# Edits to a nanobody against a mycobacterial TOBE domain protein

The target was a TOBE domain protein from Mycobacterium: MAGFIGSPAMNLFTLPLVDSAVSLGDWPVAVPREIAGAAGEVVVGVRPEHFEVGGLGVEMEVDVVEELGADAYLYGRITGSGKVIDAPIVARADGRNPPARGSRVRLHPEPGHVHFFGVDGRRLC

The starting nanobody, numbered sequentially along its chain, was: QVQLVESGGGLVQAGGSLRLSCAASGSISNALMIGWYRQAPGKQRELVAAILKGGRTQYADSVKGRFTLSRDNAKNTVYLQMNSLKPEDTAVYYCNVLLSRDYWGQGTQVTVSS

Folding the sequences together gives this model.
């Protein structure tokens, strides 16, 4: 039986650092104090399974839904207010009643599951 | 340094209401976000309600229309009014405030009996 042997890659967003936070669309994400004094931009990484999909967070328009039984993967773009990102996004959702293609959902990163990198590729934490 | 203390949890029958309070030891008027999370046994912690800077509120789909988040900046207190409670709302509820960093409360237990 062929099984699923991989998952979508981590989402990466290059975002301006303002007042110890970055904004994913209109959703604030805290940046650890250890790197709050870094350069003007940071790269924020969030794995698809570490977004919470629901009514909270940045708005995403769903372009494709890949249903894998108990899980579904949503592929789309961040929409709504804010001009800091216009990038593809992938998130895992409940596969039993996934959002429909063409719909809009909100999602936010789980606390403690956000990764930070410099724009030069160095991991910041 | 800000400390958050939740209160107002308890045991309630399905269909009932509770109001949770989160008292902050310092000013929260400049918070980037204030929210309530919950965690049921064996489940991941989930955000249920948030107030963003500027006052806009958002709610998880599972609680929209039943829960109302509000705050009183003069008292440095955040409230979560929970109506039409269901057994599925049973969890420990945590207050979270994002200022220069995330601050978390110790949590308050909410138990909804059928």
């Amino acid at each position: 039986m062929a099984g699923f042997i991989g998952s979508p890659a981590m989402n990466l967003f290059t975002l301006p650092l303002v007042d110890s936070a970055v904004s994913l669309g209109d959703w604030p994400v805290a940046v650890p104090r250890e790197i709050a004094g870094a350069a003007g931009e940071v790269v924020v990484g969030v794995r698809p399974e570490h977004f919470e999909v629901g009514g909270l967070g940045v708005e995403m328009e769903v372009d494709v839904v890949e249903e894998l039984g108990a899980d579904a993967y949503l592929y789309g773009r961040i929409t709504g207010s804010g001009k800091v990102i216009d990038a593809p996004i992938v998130a895992r959702a409940d596969g039993r009643n996934p959002p429909a293609r063409g719909s809009r959902v909100r999602l936010h990163p789980e606390p403690g599951h956000v990764h930070f990198f410099g724009v030069d590729g160095r991991r910041l934490c | 340094q800000v400390q958050l203390v939740e209160s107002g949890g308890g045991l309630v029958q399905a269909g009932g209401s509770l109001r949770l309070s989160c008292a902050a030891s310092g000013s929260i008027s400049n918070a980037l976000m204030i929210g309530w999370y919950r965690q049921a046994p064996g489940k991941q912690r989930e955000l249920v309600a948030a107030i963003l800077k500027g006052g806009r509120t958002q709610y998880a789909d599972s609680v929209k229309g039943r829960f109302t988040l509000s705050r009183d900046n003069a008292k440095n207190t955040v409230y979560l009014q929970m109506n039409s409670l269901k057994p599925e709302d049973t969890a420990v509820y945590y207050c979270n405030v994002l200022l220069s960093r995330d601050y978390w409360g110790q949590g308050t237990q909410v138990t909804v009996s059928s």

All structures and binding changes described here were predicted by computation, not observed in experiments.

1. The first round changed the binder's leucine 32 to valine and methionine 33 to isoleucine, both in CDR1, for a predicted loss. Both original side chains had rested on the target's Pro28, and Met33 also on its Trp27. The variant had no reliable placement on the target, so its contacts could not explain the result. The starting sequence remained the working design.

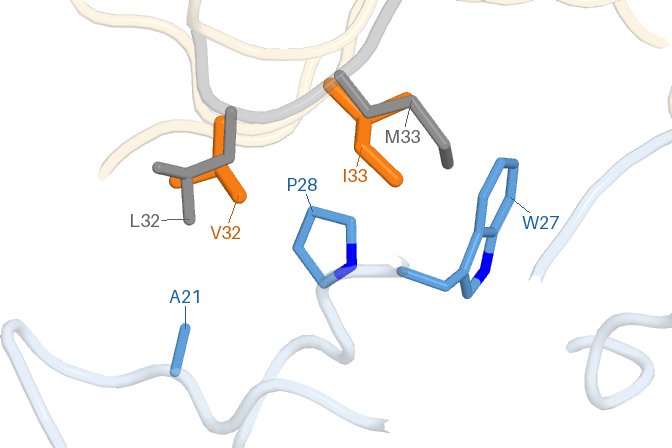
Leucine 32 to valine and methionine 33 to isoleucine near target Ala21, Trp27 and Pro28, with old side chains gray, new ones orange and target residues blue. Only one of the repeated predictions is pictured each time, with dashes for its possible hydrogen bonds; some don't hold up in repeat predictions, and the text doesn't count them.

2. Changing glutamine 58 to glycine in CDR2 was computed to be favorable. The glutamine had lain against the target's Leu56 and Arg106 and hydrogen-bonded to its Gly57 backbone, whereas glycine only grazed target Gly55 and Leu56. Lost contacts do not explain a gain, but removing the side chain may have let the binder settle better against this loop. Gly58 entered the working design.

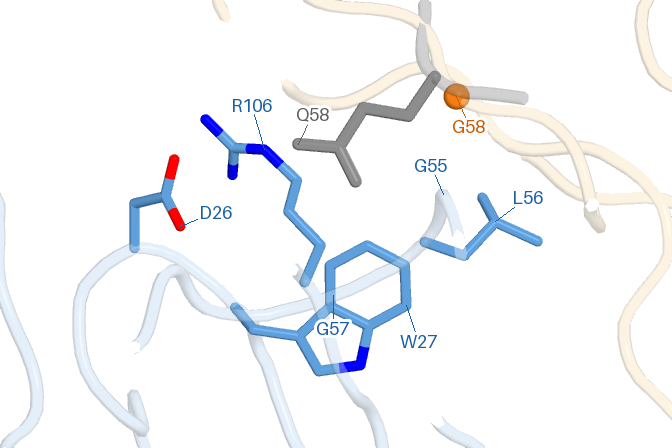
Glutamine 58 to glycine, with target Gly55, Leu56, Gly57 and Arg106.

3. Two CDR2 edits, alanine 50 to glutamate and leucine 52 to tyrosine, had a strongly negative predicted effect and were discarded. Ala50 had sat at the edge of the target's Trp27 and Leu56, and Leu52 had covered its Asp26, Trp27 and Pro28. No dependable complex emerged. A charge beside nonpolar residues or a bulky ring could each have been responsible.

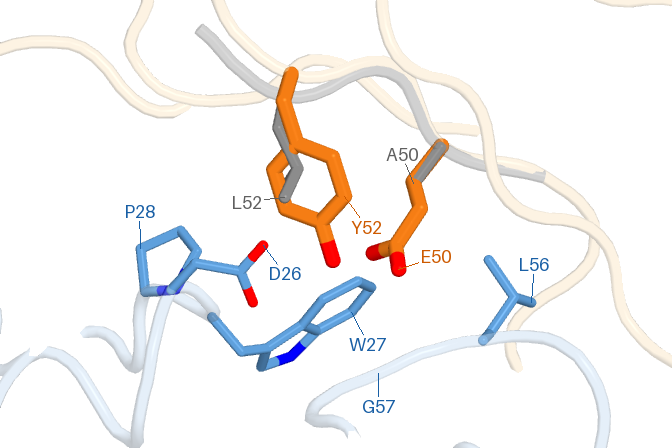
Alanine 50 to glutamate and leucine 52 to tyrosine, laid onto the earlier pose beside target Asp26, Trp27, Pro28 and Leu56.

4. With leucine 52 to lysine and, in CDR3, aspartate 102 to phenylalanine, the nanobody was far less likely to bind, by the model. Asp102 had only brushed the target's Ala30, while Leu52 had occupied the Trp27 patch. Lysine may have suited that largely nonpolar surface poorly, but the variant's placement was too uncertain to tell. Neither edit was kept.

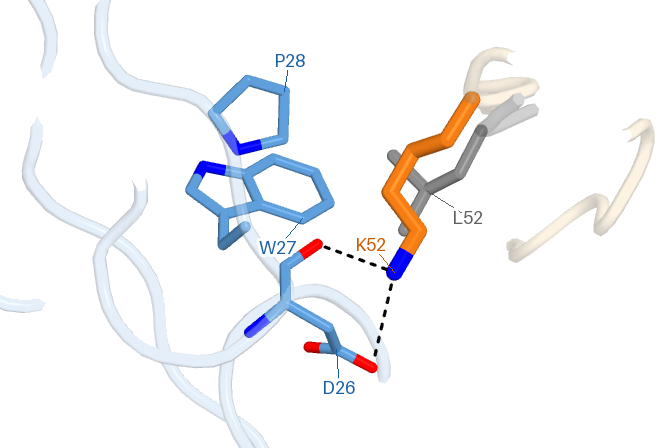
Leucine 52 to lysine, with target Asp26, Trp27 and Pro28.

5. Leucine 32 to phenylalanine, paired with glycine 58 to valine, gave a predicted loss and was dropped. The ring extended from the target's Pro28 to its Ala21 and Ala30, and valine pressed on target Leu56. The binder shifted, forming hydrogen bonds to target Glu110 and Glu52 and easing a like-charge approach to Arg106, but its Leu52 left the target's Trp27. That separation may have outweighed the additions.

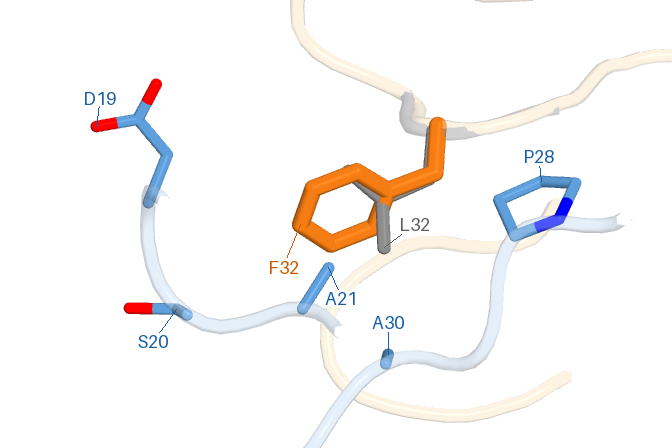
Leucine 32 to phenylalanine near target Ala21, Pro28 and Ala30, with the old binder laid onto the new pose.

6. The combination of glycine 58 to tyrosine and arginine 101 to glycine was computed to be unfavorable and was set aside. Tyrosine lay on the target's Gly55 and Leu56, and the CDR3 glycine removed a positive charge from beside target Arg33. However, the binder moved, parting its framework Leu47 from target Leu56 and its Leu52 from target Trp27. The lost nonpolar packing plausibly cost more than the charge relief returned.

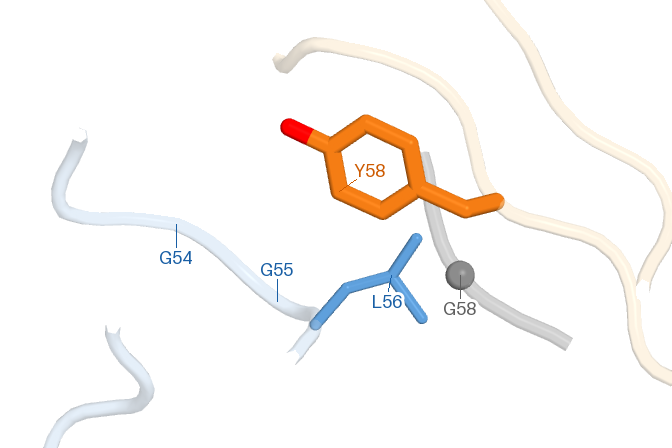
Glycine 58 to tyrosine, with target Gly54, Gly55 and Leu56.

7. The predicted effect of leucine 52 to isoleucine with leucine 98 to aspartate was negative, and the working design stood. Isoleucine held the target's Trp27 and Pro28 but no longer reached Asp26. In CDR3, Leu98 had packed against target Pro28 and Ala30, whereas aspartate scarcely met Ala30. Although the binder's Leu32 gained contacts, a carboxylate was probably a poor match for this nonpolar spot; its effect was not isolated.

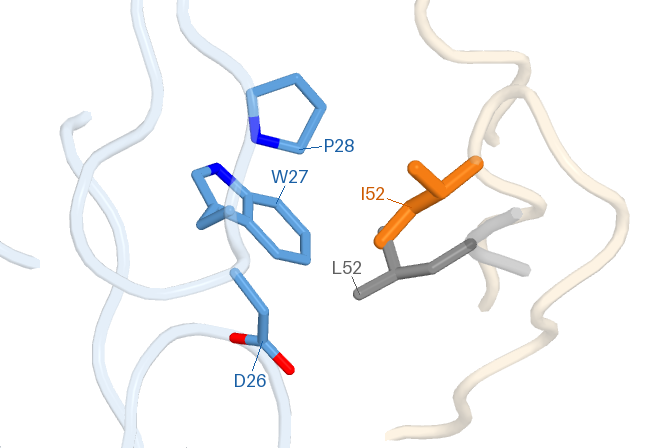
Leucine 52 to isoleucine, with target Asp26, Trp27 and Pro28.

8. On its own, glycine 58 to alanine produced a predicted loss. The added methyl group packed against the target's Leu56, which glycine had hardly reached, so extra contact was not itself a benefit. The position may have favored glycine's small size or its backbone freedom. Gly58 was retained.

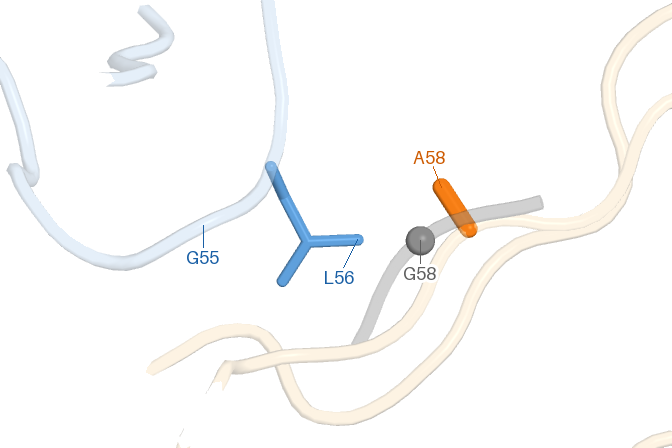
Glycine 58 to alanine, with target Gly55 and Leu56.

9. Leucine 52 to phenylalanine and glycine 58 to arginine together left predicted binding about the same and were not adopted. Phenylalanine kept the target's Trp27 and Pro28, while arginine only skimmed its Leu56. In a shifted arrangement, the binder's Tyr37 hydrogen-bonded to target His108 and its Leu32 gained packing, but its Leu98 left target Pro28. These changes may have balanced, so a large residue at 58 was tolerable in at least one setting.

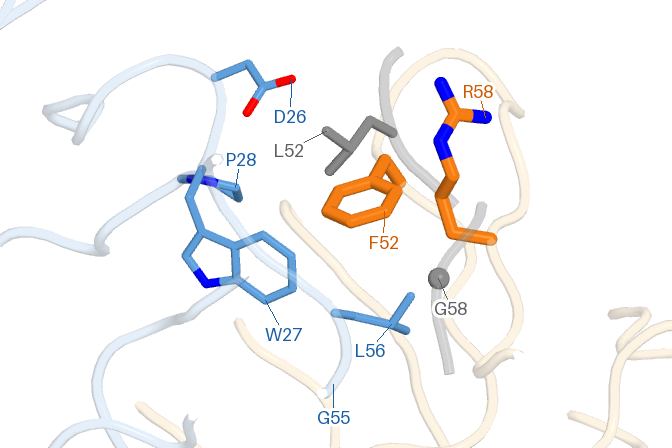
Leucine 52 to phenylalanine and glycine 58 to arginine, with target Trp27, Pro28, Gly55 and Leu56.

10. Serine 100 to aspartate, in CDR3, made no appreciable difference to predicted binding. Serine had lightly touched the target's Asp19 and Ser20, and aspartate formed a salt bridge with its Arg33. Such a pair can return little once both charges give up water, which may have been the case here. Ser100 stayed.

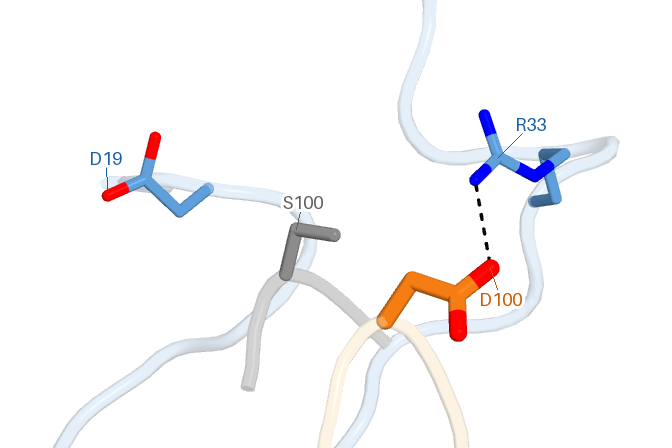
Serine 100 to aspartate, with target Asp19 and Arg33.

11. Changing leucine 32 to histidine and aspartate 102 to asparagine made the nanobody more likely to bind, by the model. Histidine preserved the contact with the target's Pro28, added one with Ala21 and hydrogen-bonded to the Asp19 backbone. Asparagine, like aspartate, remained marginal to target Ala30. A ring able both to pack and to hydrogen-bond offered the more visible explanation, though removing a negative charge could also have helped. Both edits were carried forward.

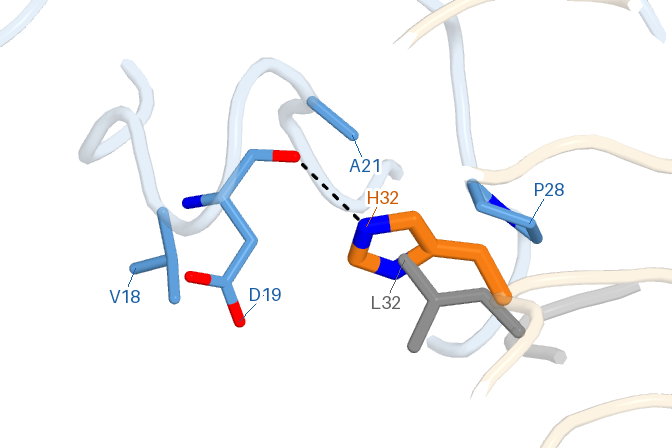
Leucine 32 to histidine, with target Val18, Asp19, Ala21 and Pro28.

12. A large predicted loss followed histidine 32 to valine with methionine 33 to isoleucine, and both were rejected. Valine kept only the target's Pro28, giving up Ala21 and the Asp19 hydrogen bond. Isoleucine still met target Trp27 and Pro28, though its branched shape may have fitted less well than flexible methionine. The binder's Leu52 also lost target Asp26, and its Leu98 lost target Pro28.

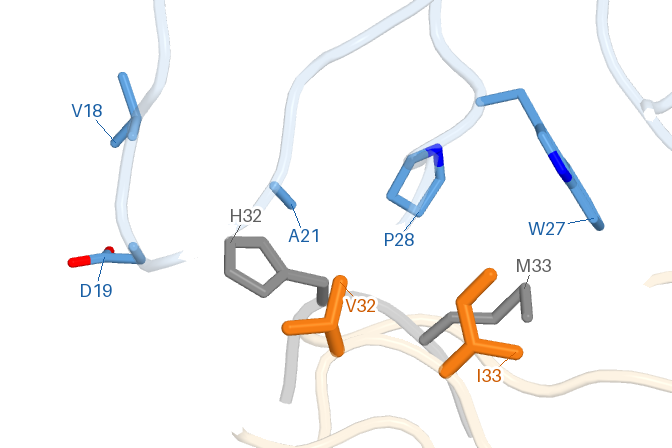
Histidine 32 to valine and methionine 33 to isoleucine, with target Asp19, Ala21, Trp27 and Pro28.

13. Histidine 32 to valine, this time with serine 100 to tyrosine, was computed to be roughly neutral and was not retained. The contacts lost in round 12 disappeared again, and tyrosine merely grazed the target's Ser20, but the binder's Arg101 and Asn102 now packed on target Arg33 and Ala30, respectively. The comparison pointed to Ile33 as the main liability in round 12, unless the CDR3 changes here had masked a cost of valine.

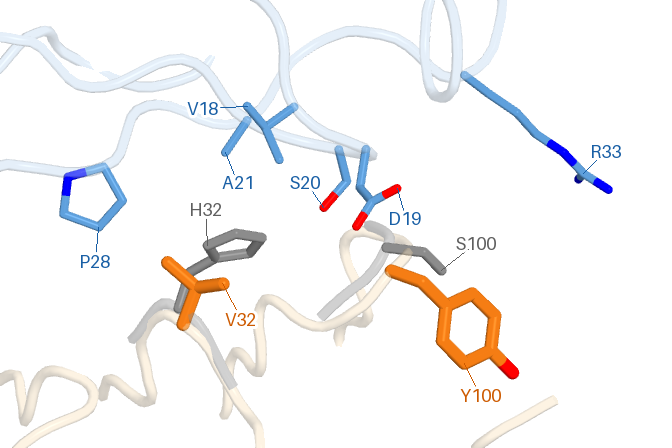
Histidine 32 to valine and serine 100 to tyrosine, with target Asp19, Ser20, Ala21, Pro28 and Arg33.

14. The CDR3 edits leucine 98 to isoleucine and leucine 99 to glutamine had a positive predicted effect. Isoleucine kept the target's Ala30 but released Pro28, and glutamine lightly met target Ser20 as well as Asp19. The binder's His32 left target Ala21 and moved its hydrogen bond from the backbone of Asp19 to the side chain, while its Asn102 settled on target Ala30. Glutamine may have suited this polar edge better than leucine, though neither edit was tested alone. Both joined the working design.

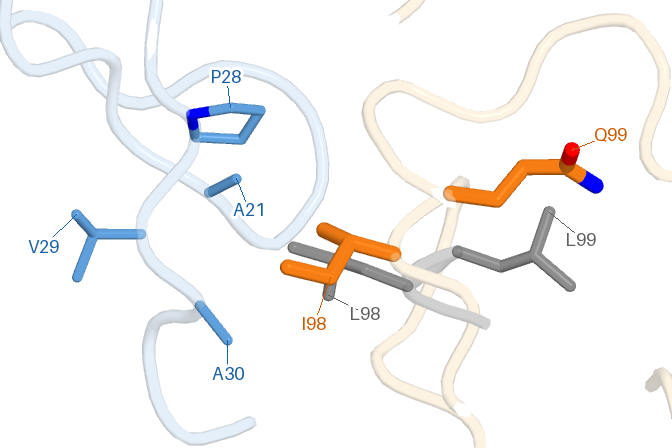
Leucine 98 to isoleucine and leucine 99 to glutamine, with target Ala21, Pro28, Val29 and Ala30.

15. Predicted binding was essentially unchanged by arginine 56 to tyrosine in CDR2. Arginine had formed a salt bridge with the target's Asp26 and a hydrogen bond to its Gly57 backbone, but had also lain near the like-charged Arg106. Tyrosine exchanged all of this for packing on that target arginine. The binder's CDR3 backbone gained hydrogen bonds to target Ser20, while its Leu52 lost target Asp26. The trade appeared even, and Arg56 remained.

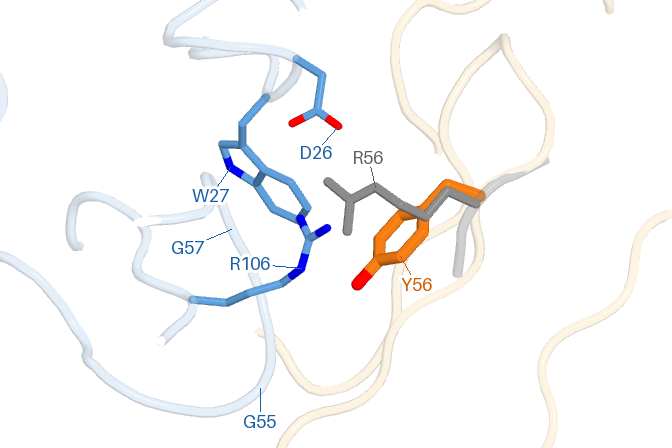
Arginine 56 to tyrosine, with target Asp26, Gly57 and Arg106.

16. Methionine 33 to valine, together with arginine 101 to lysine, was computed to be highly unfavorable and was discarded. Met33 had lain across the target's Trp27 and Pro28, and Arg101 near its Arg33. The variant could not be placed with confidence. Because lysine preserved the charge, the shortened side chain at 33 was the likelier cause, in keeping with rounds 1 and 12.

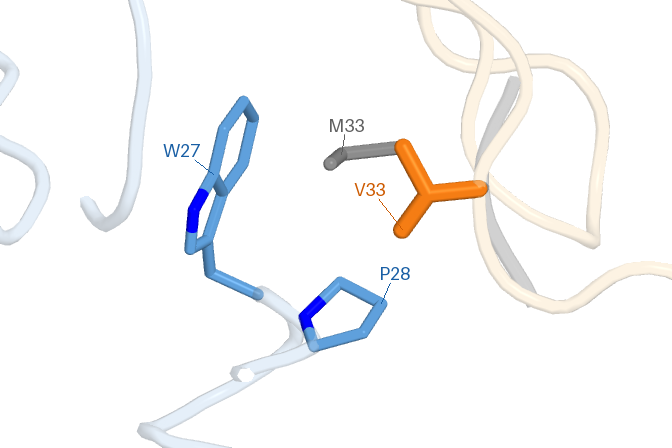
Methionine 33 to valine, laid onto the earlier pose beside target Trp27 and Pro28.

The best design came from round 14 and carried His32, Gly58, Ile98, Gln99 and Asn102. By the model, it was far more likely to bind than the starting nanobody, and its interface was predicted with confidence.

Its sequence was: QVQLVESGGGLVQAGGSLRLSCAASGSISNAHMIGWYRQAPGKQRELVAAILKGGRTGYADSVKGRFTLSRDNAKNTVYLQMNSLKPEDTAVYYCNVIQSRNYWGQGTQVTVSS

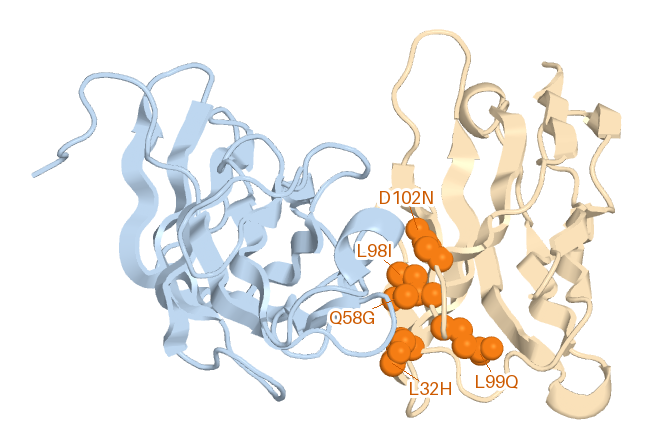
The final complex, with the target pale blue, the binder pale orange and side chains that differ from the start shown as orange spheres.

The predictions favored nonpolar cover for the target's Trp27 and Pro28, supplied by the binder's Met33 and Leu52, with Leu47 spanning target Trp27, Leu56 and His108. Beside this core, they favored a residue at binder position 32 that could both pack on target Pro28 and hydrogen-bond to Asp19, and a nonpolar one at 98 against target Ala30. Glycine did best at binder position 58, and neutral amides at 99 and 102 belonged to favorable pairs. Charge pairing mattered less: adding a salt bridge to target Arg33 or trading away the one to Asp26 changed little.

The predictions disfavored even alanine at binder position 58, along with combinations that put a β-branched residue at 33, a charge at 50, 52 or 98, or drew Leu52 away from the target's Trp27. Most of those warnings came from paired edits, so the share of each edit remained an inference.